# Substitutions in a minibinder against a CMP/dCMP-type deaminase domain-containing protein

The binder covered a surface of strands, helices and loops, mostly toward the C-terminal end of its target, a CMP/dCMP-type deaminase domain-containing protein. The starting design was a 63-residue minibinder with three strands and a helix. All structures and binding effects here were model predictions, and experiments might show otherwise.

Target sequence: MVISYMNVAACGLPATLHEESSMAKKPEPRSMKYRDLYMSIARNAANQSVALRHKVGGVLVTRTGALFTGWNGTLPGSDNCCERGPWMDTEQRHRTTPHGVIHAEHNILAWASRSGVPLEGSHLWITRSPCIKCAEMLVTHGVTALFYEELHDDTTAFKVMQGSVKCFSWEAVNKSAQKHNVKWVTDEILKD

Starting binder: MELKLELRAPRRDSDGDVVLVLITEDGNVFTVLIVIPKSELSEEIGRKAADKGLRDLDEIERE

The predicted pose of the binder on its target:
Amino acid sequence: MVISYMNVAACGLPATLHEESSMAKKPEPRSMKYRDLYMSIARNAANQSVALRHKVGGVLVTRTGALFTGWNGTLPGSDNCCERGPWMDTEQRHRTTPHGVIHAEHNILAWASRSGVPLEGSHLWITRSPCIKCAEMLVTHGVTALFYEELHDDTTAFKVMQGSVKCFSWEAVNKSAQKHNVKWVTDEILKD
Amino acid sequence: MELKLELRAPRRDSDGDVVLVLITEDGNVFTVLIVIPKSELSEEIGRKAADKGLRDLDEIERE
């Protein structure tokens, strides 16, 4: 949705330098106080997926507060089905895509890149942690934080992201206000 | 609440890397801390990774 910011010169009112002093700071759109909002958006985006095994959805939050949602998709007619060609509804946000299986991260970044909005420093909220290929895309697009709900079985993607993308589980950010003491309980890791 | 640091081993396998995660006492994965070769893992490195992960949480919440 595009909101037209017509000059409300109809008001003609000068902005005071100290109006809204109790709200002088602009909200940080990537702030953790929006964690419930952003993960809810990611979950709702996942619900749009037609994938049978894992429905994955996410939202990218830019430094300027732009939001880009996306979910994983499948290629129509992939097993020789003569599906009718997709028709385009120019009034809807999503268009039928005759592509193969596309990961949610890929779709999100593709849309965001077409917007012209800078992506450096963006945060990604996603329902499932990324695969290696998507992790590479997050690093190369300048994403700096990842918030994931379900951990992917293959966790080698975190090796790609360590050092550039701070990764947090939903559990971690949902419980972060509590005091925590780290307990080293896996001596078995060191034995062997 | 006490966090415990446990190995999650989906890829302990061909590369020898260890995925070090913080998990809660009820078994929920709190976060992934680090992926490193097992030969480099020590109790000190594990504690440093956990401390860094918790500092990163504090930093992201202040933003």

In each round, a script made substitutions in the baseline, the best binder so far, and the variant was compared with it.

## Round 1: L7W + K38W + G46S

With L7W + K38W + G46S, computed binding went down sharply, and no reliable pose emerged. Binder Leu7 had packed against target Ile189, Lys38 had formed a salt bridge with target Asp192, and helix residue Gly46 had grazed target Trp184. Tryptophan could not supply that salt bridge and may have been too bulky.

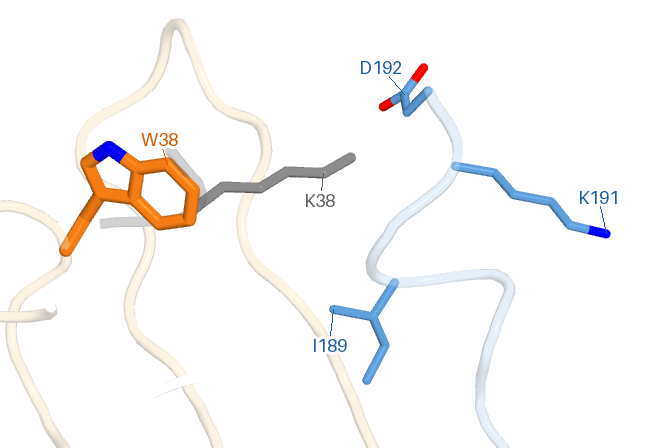
K38W overlaid on the earlier pose near target Ile189 and Asp192, with the old side chain gray, the new one orange and target residues blue. Each close-up shows one of several predicted models, with close polar atoms joined by dashes; the text follows the consensus of the predictions, so the two can differ.

## Round 2: K4F + R8I + V35L

K4F + R8I + V35L came out far behind in the prediction, with its placement uncertain. In the binder's strands, Lys4 had rested on target Val185, Arg8 had lacked a steady partner, and Val35 had packed against target Phe158 and Lys159. Leucine, though hydrophobic, may have fitted that spot less well than compact valine.

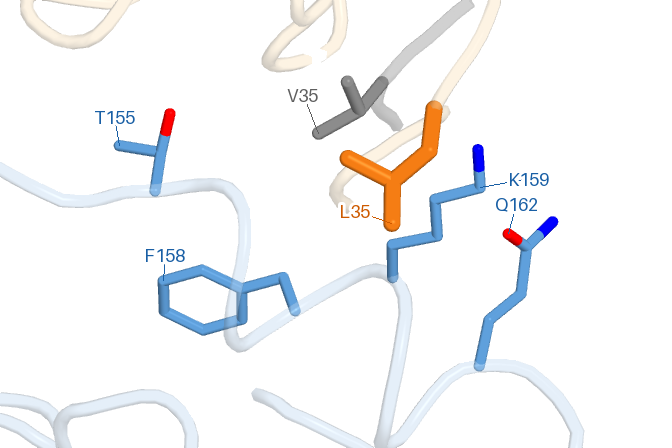
V35L beside target Phe158, Lys159 and Gln162.

## Round 3: V35N + G46L + R47F

V35N + G46L + R47F was a much poorer predicted binder and had no dependable pose. Asparagine put a polar group where binder Val35 had met target Phe158. The helix substitutions added hydrophobic bulk near target Trp184, against which binder Arg47 had packed.

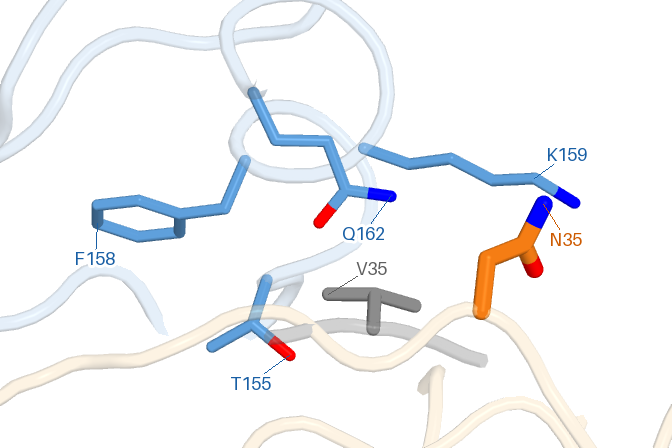
V35N overlaid on the earlier pose, near target Phe158 and Lys159.

## Round 4: F30Y + V35Y + D56Y

F30Y + V35Y + D56Y was expected to hurt greatly, leaving the binding mode unresolved. Binder Phe30 had lain against target Glu171 and Ala172, and Asp56 against target Lys166 and Phe168. Tyrosines here and at binder position 35 may have crowded occupied sites.

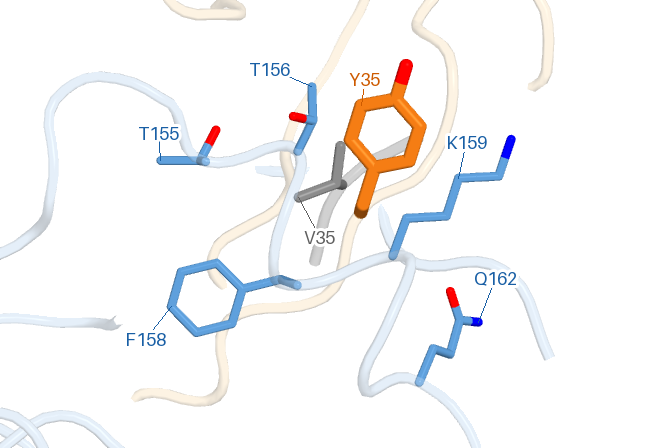
V35Y with target Thr155, Phe158 and Gln162.

## Round 5: P10K + V35Y + A50W

P10K + V35Y + A50W was computed to be strongly unfavorable, without a trustworthy pose. Binder Pro10 and Ala50 had only brushed target Thr155 and Val182, respectively. Every replacement of binder Val35 had now fared badly, suggesting a restrictive site, although none was tested alone.

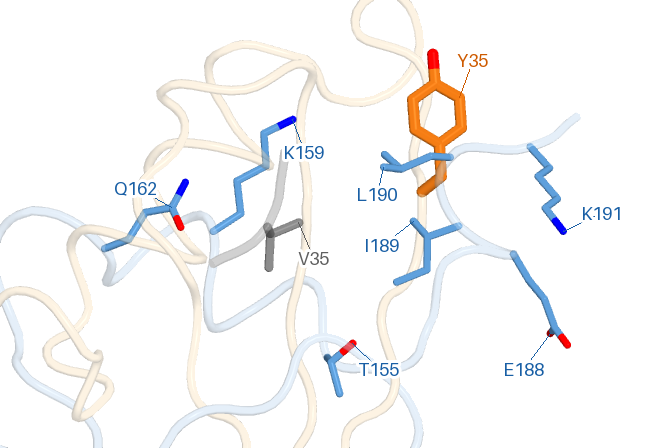
V35Y overlaid on the earlier pose, with target Lys159, Gln162 and Ile189.

## Round 6: L3D + K4Q + F30L

For L3D + K4Q + F30L, computed binding fell steeply and the complex was poorly defined. Binder Leu3 had packed on target His180 and made a backbone hydrogen bond with target Lys183. Aspartate, which generally suits strands poorly, may have disturbed that pairing, while leucine removed binder Phe30's ring.

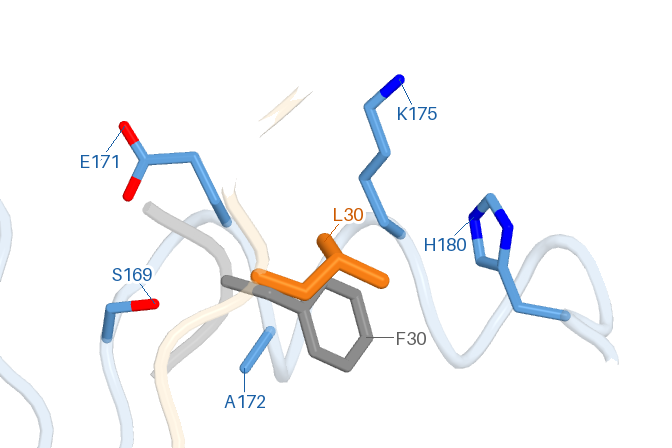
F30L near target Glu171, Ala172 and His180.

## Round 7: L7D + D56S + I60L

L7D + D56S + I60L came out well behind in the prediction and could not be placed reliably. Aspartate brought charge to the binder's hydrophobic contact with target Ile189, and serine removed charge beside target Lys166. Leucine reshaped binder position 60, which had nestled among target Met32, Phe147 and Phe168.

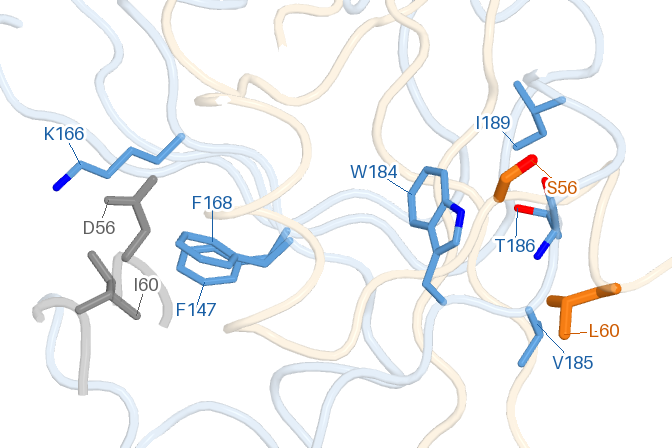
I60L and D56S overlaid on the earlier pose, with target Phe147, Lys166 and Phe168.

## Round 8: L5M + E6T + P10S

L5M + E6T + P10S was expected to hurt severely, and no clear pose formed. Binder Leu5 had packed on target Trp184 and bonded to target Lys183 backbone to backbone, whereas Glu6 and Pro10 had made only glancing contacts. The contacts did not explain so large a loss.

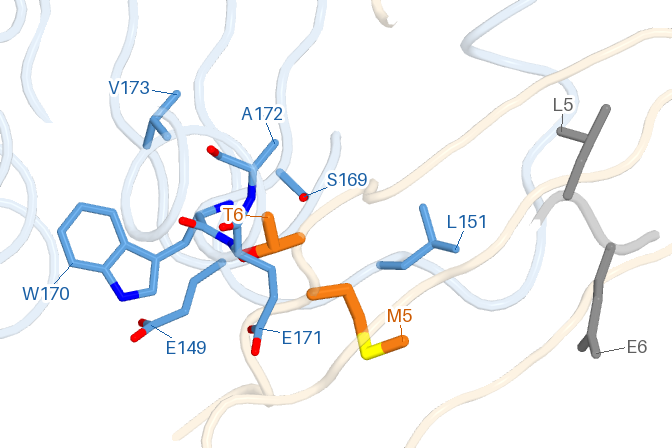
L5M and E6T overlaid on the earlier pose, with target Leu151, Trp170 and Glu171.

## Round 9: D56I + E59D + E63H

D56I + E59D + E63H was a far poorer predicted binder, its position in doubt. Binder Asp56 and Glu59 had both met target Lys166, the latter through a salt bridge. Removing one acid and shortening the other plausibly weakened that pairing. Binder Glu63 had scarcely reached target Ser31 and His123.

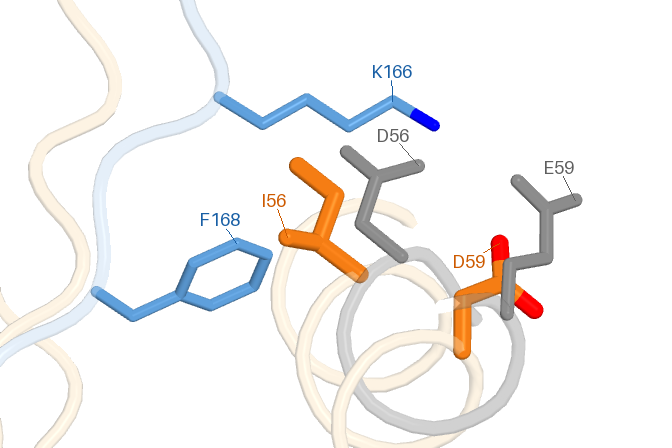
D56I and E59D overlaid on the earlier pose, beside target Lys166 and Phe168.

## Round 10: R11P + N28R + G46A

With R11P + N28R + G46A, computed binding went up, and the variant became the baseline. Binder Arg11 had skimmed target Asp154; proline packed against both that residue and target Asp153, perhaps also stiffening the loop. Binder Arg28 turned a faint contact with target Glu171 into a salt bridge. Binder Ala46 had no steady partner, though alanine generally stabilizes helices relative to glycine.

Elsewhere, binder Ala50 gained packing on target Trp184, while Lys38 lost its bridge to target Asp192 and Leu41 its contact with target Ile189. No substitution could be credited alone.

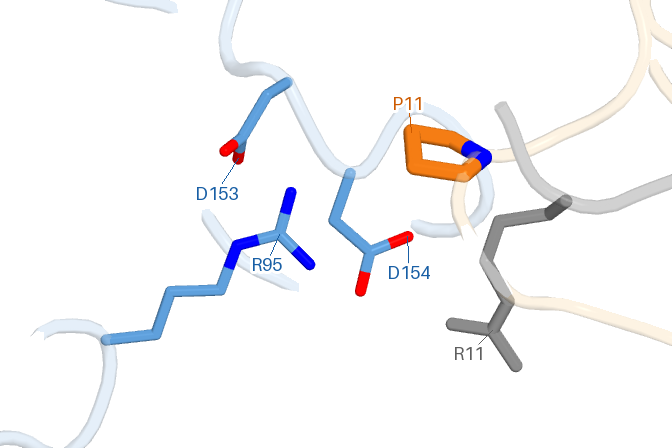
R11P beside target Asp153 and Asp154, with the old binder overlaid on the new pose.

## Round 11: L3Q + V29A + L57F

L3Q + V29A + L57F was computed to be highly unfavorable, and the pose shifted. Binder position 29 traded target Leu151 for Glu171, while Gln3 only grazed target Val182. Binder Phe57 added target Val173 to its Phe168 and Ala172 contacts, and Thr31 gained hydrogen bonds to target Ser169. These gains apparently could not offset losing the binder's Arg28 salt bridge and its packing on target Thr155 and Thr156.

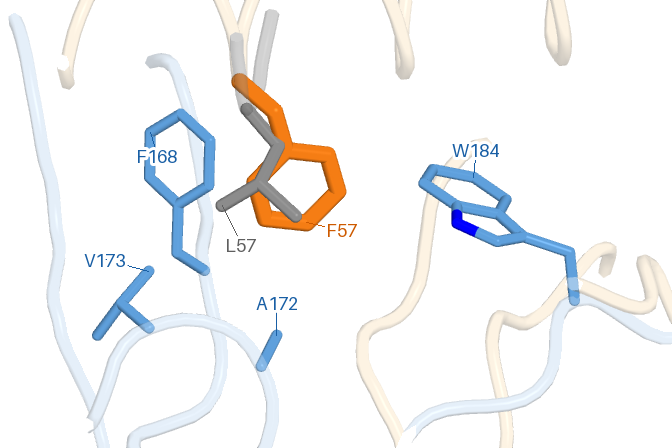
L57F among target Phe168, Ala172 and Val173.

## Round 12: L5F + F30L + E63K

L5F + F30L + E63K came out far behind in the prediction. Binder Phe5 still packed on target Trp184, and Lys63 kept a backbone hydrogen bond to target Ser31. Binder Leu30 gained a backbone bond with target Ser169 and swapped target His180 for Glu171, which binder Thr24 stopped touching. These modest changes left the large drop unexplained.

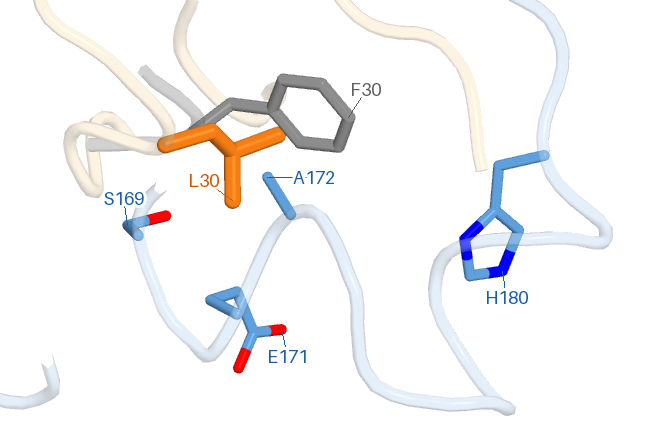
F30L beside target Ser169, Glu171 and His180.

## Round 13: P11A + R28D + A46P

P11A + R28D + A46P sent computed binding far down and left no credible pose. Alanine removed the binder proline that had packed on target Asp153 and Asp154. Aspartate at binder position 28 would likely repel target Glu171, and proline at 46 could break the binder's helix.

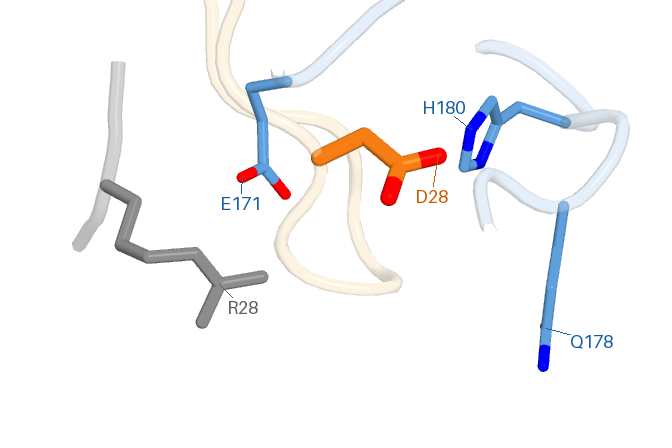
R28D overlaid on the earlier pose, near target Glu171 and His180.

## Round 14: L3I + I34F + I60F

L3I + I34F + I60F was a poorer predicted binder despite new contacts. Binder Ile3 gained packing on target Val182 and a backbone bond with Lys183, and binder Phe34 pressed against target Gln162. Binder Phe60 reached target His123, Ala145 and Lys166 but lost Phe147, so its ring may have fitted less well than isoleucine.

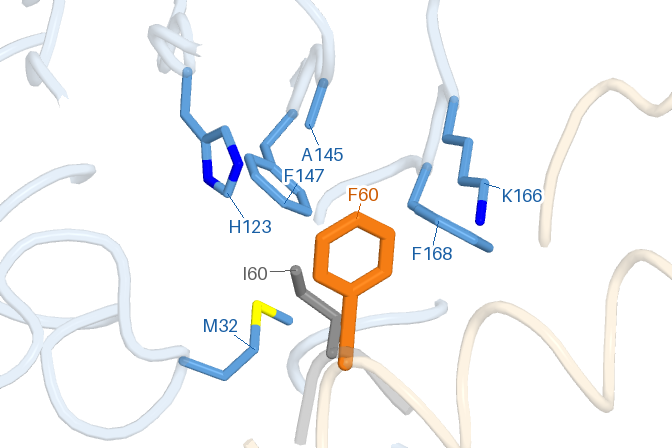
I60F among target Met32, His123, Phe147 and Phe168.

## Round 15: P10N + P11Q + D17W

P10N + P11Q + D17W was expected to hurt considerably, with no settled pose. It replaced the binder's loop prolines, which had packed on target Asp153, Asp154 and Thr156, probably loosening the loop. Tryptophan also removed binder Asp17's salt bridge to target Lys159.

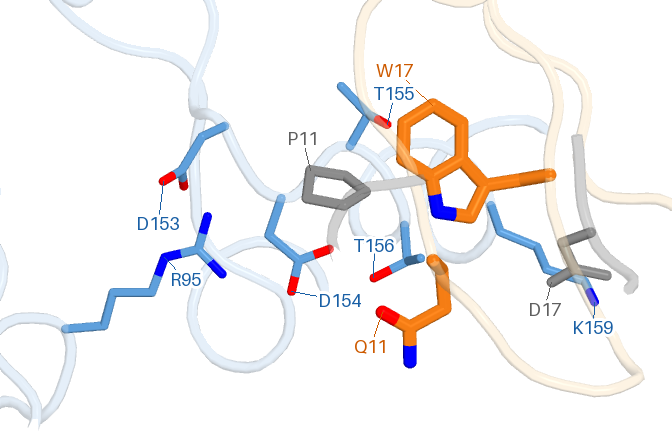
P11Q and D17W overlaid on the earlier pose, near target Asp153, Asp154 and Lys159.

## Round 16: L3N + K4D + I34V

Computed binding went down with L3N + K4D + I34V, and the binder moved. Its positions 3 and 4 lost their light contacts around target Lys183, perhaps because both new residues suit strands poorly; Val34 still grazed target Gln162. Binder Leu22 and Ala46 gained packing on target Val182 and Trp184, respectively, but Leu5 lost target Trp184, and the prolines lost target Thr156 and Asp153.

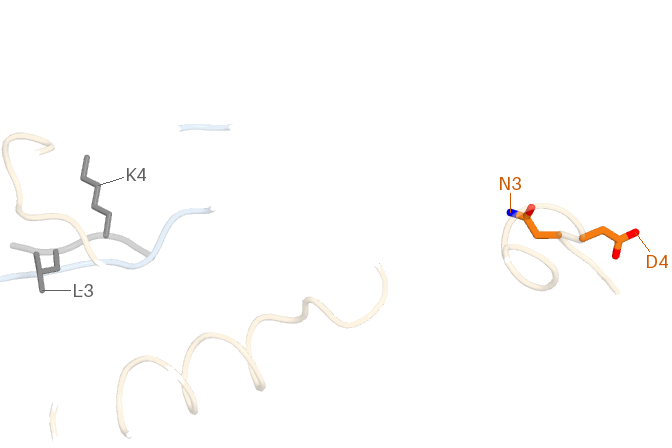
L3N and K4D, with the old binder overlaid on the new pose and no target residue close enough to draw.

## Round 17: L5R + L7V + D56E

L5R + L7V + D56E was computed to be very unfavorable, and its pose was unreliable. Arginine put charge where binder Leu5 had packed on target Trp184, and valine shortened the reach toward target Ile189. Glutamate kept binder Asp56's charge but may have altered its salt bridge with target Lys166.

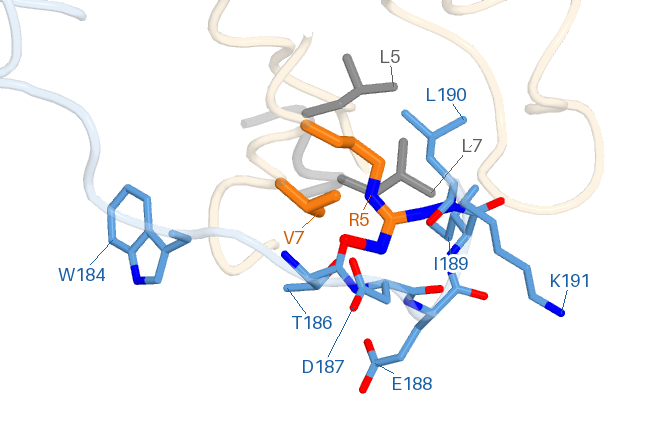
L5R and L7V near target Trp184 and Ile189.

## Round 18: E2D + T31N + E63Q

E2D + T31N + E63Q came out ahead in the prediction and became the baseline. Binder Asp2 kept glutamate's packing on target Lys183 and added a salt bridge, perhaps because the shorter chain positioned its charge better. Binder Gln63 retained the backbone bond to target Ser31 and added one with target Met32. Binder Asn31, like threonine, only brushed the strand around target Ser169. Their separate contributions remained unknown.

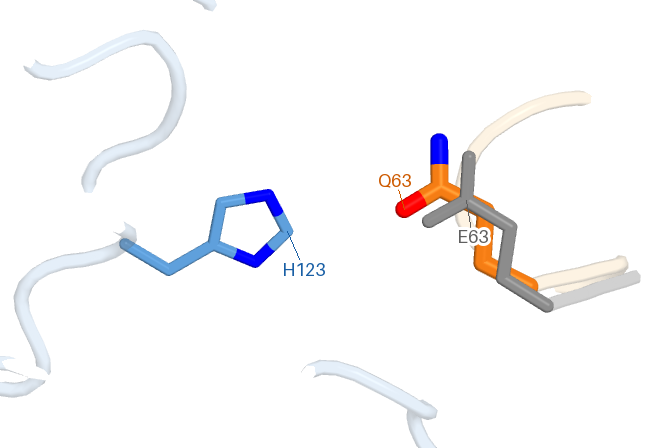
E63Q near target His123.

## The resulting design

The best design carried E2D + R11P + N28R + T31N + G46A + E63Q. It was a far better predicted binder than the start, with a confidently modelled interface.

Final binder: MDLKLELRAPPRDSDGDVVLVLITEDGRVFNVLIVIPKSELSEEIARKAADKGLRDLDEIERQ

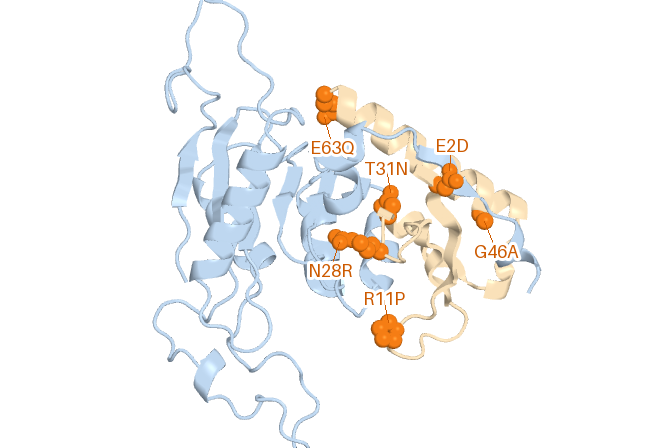
The final complex, with the target pale blue, the binder pale orange and side chains that differ from the start as orange spheres.

## What the predictions favored on this target

The predictions favored a binder strand paired with the target backbone from Asn181 to Val185, with leucines at binder positions 3, 5 and 7 covering target Trp184 and Ile189. Binder Val32 and Val35 suited target Phe158, Phe30 suited target Ala172 and Val182, and Leu57 and Ile60 suited target Phe168. Prolines at binder positions 10 and 11 lay against target Asp153, Asp154 and Thr156.

Complementary charges surrounded this packing: binder Asp2 with target Lys183, Asp17 with target Lys159, Arg28 with target Glu171, Asp56 and Glu59 with target Lys166, and Glu61 with target Arg35.

The predictions argued against larger rings at fitted sites, polar replacements for the strand leucines, loss of the loop prolines or paired charges, and proline within the helix. Because substitutions always came in groups, each of these preferences remained an inference.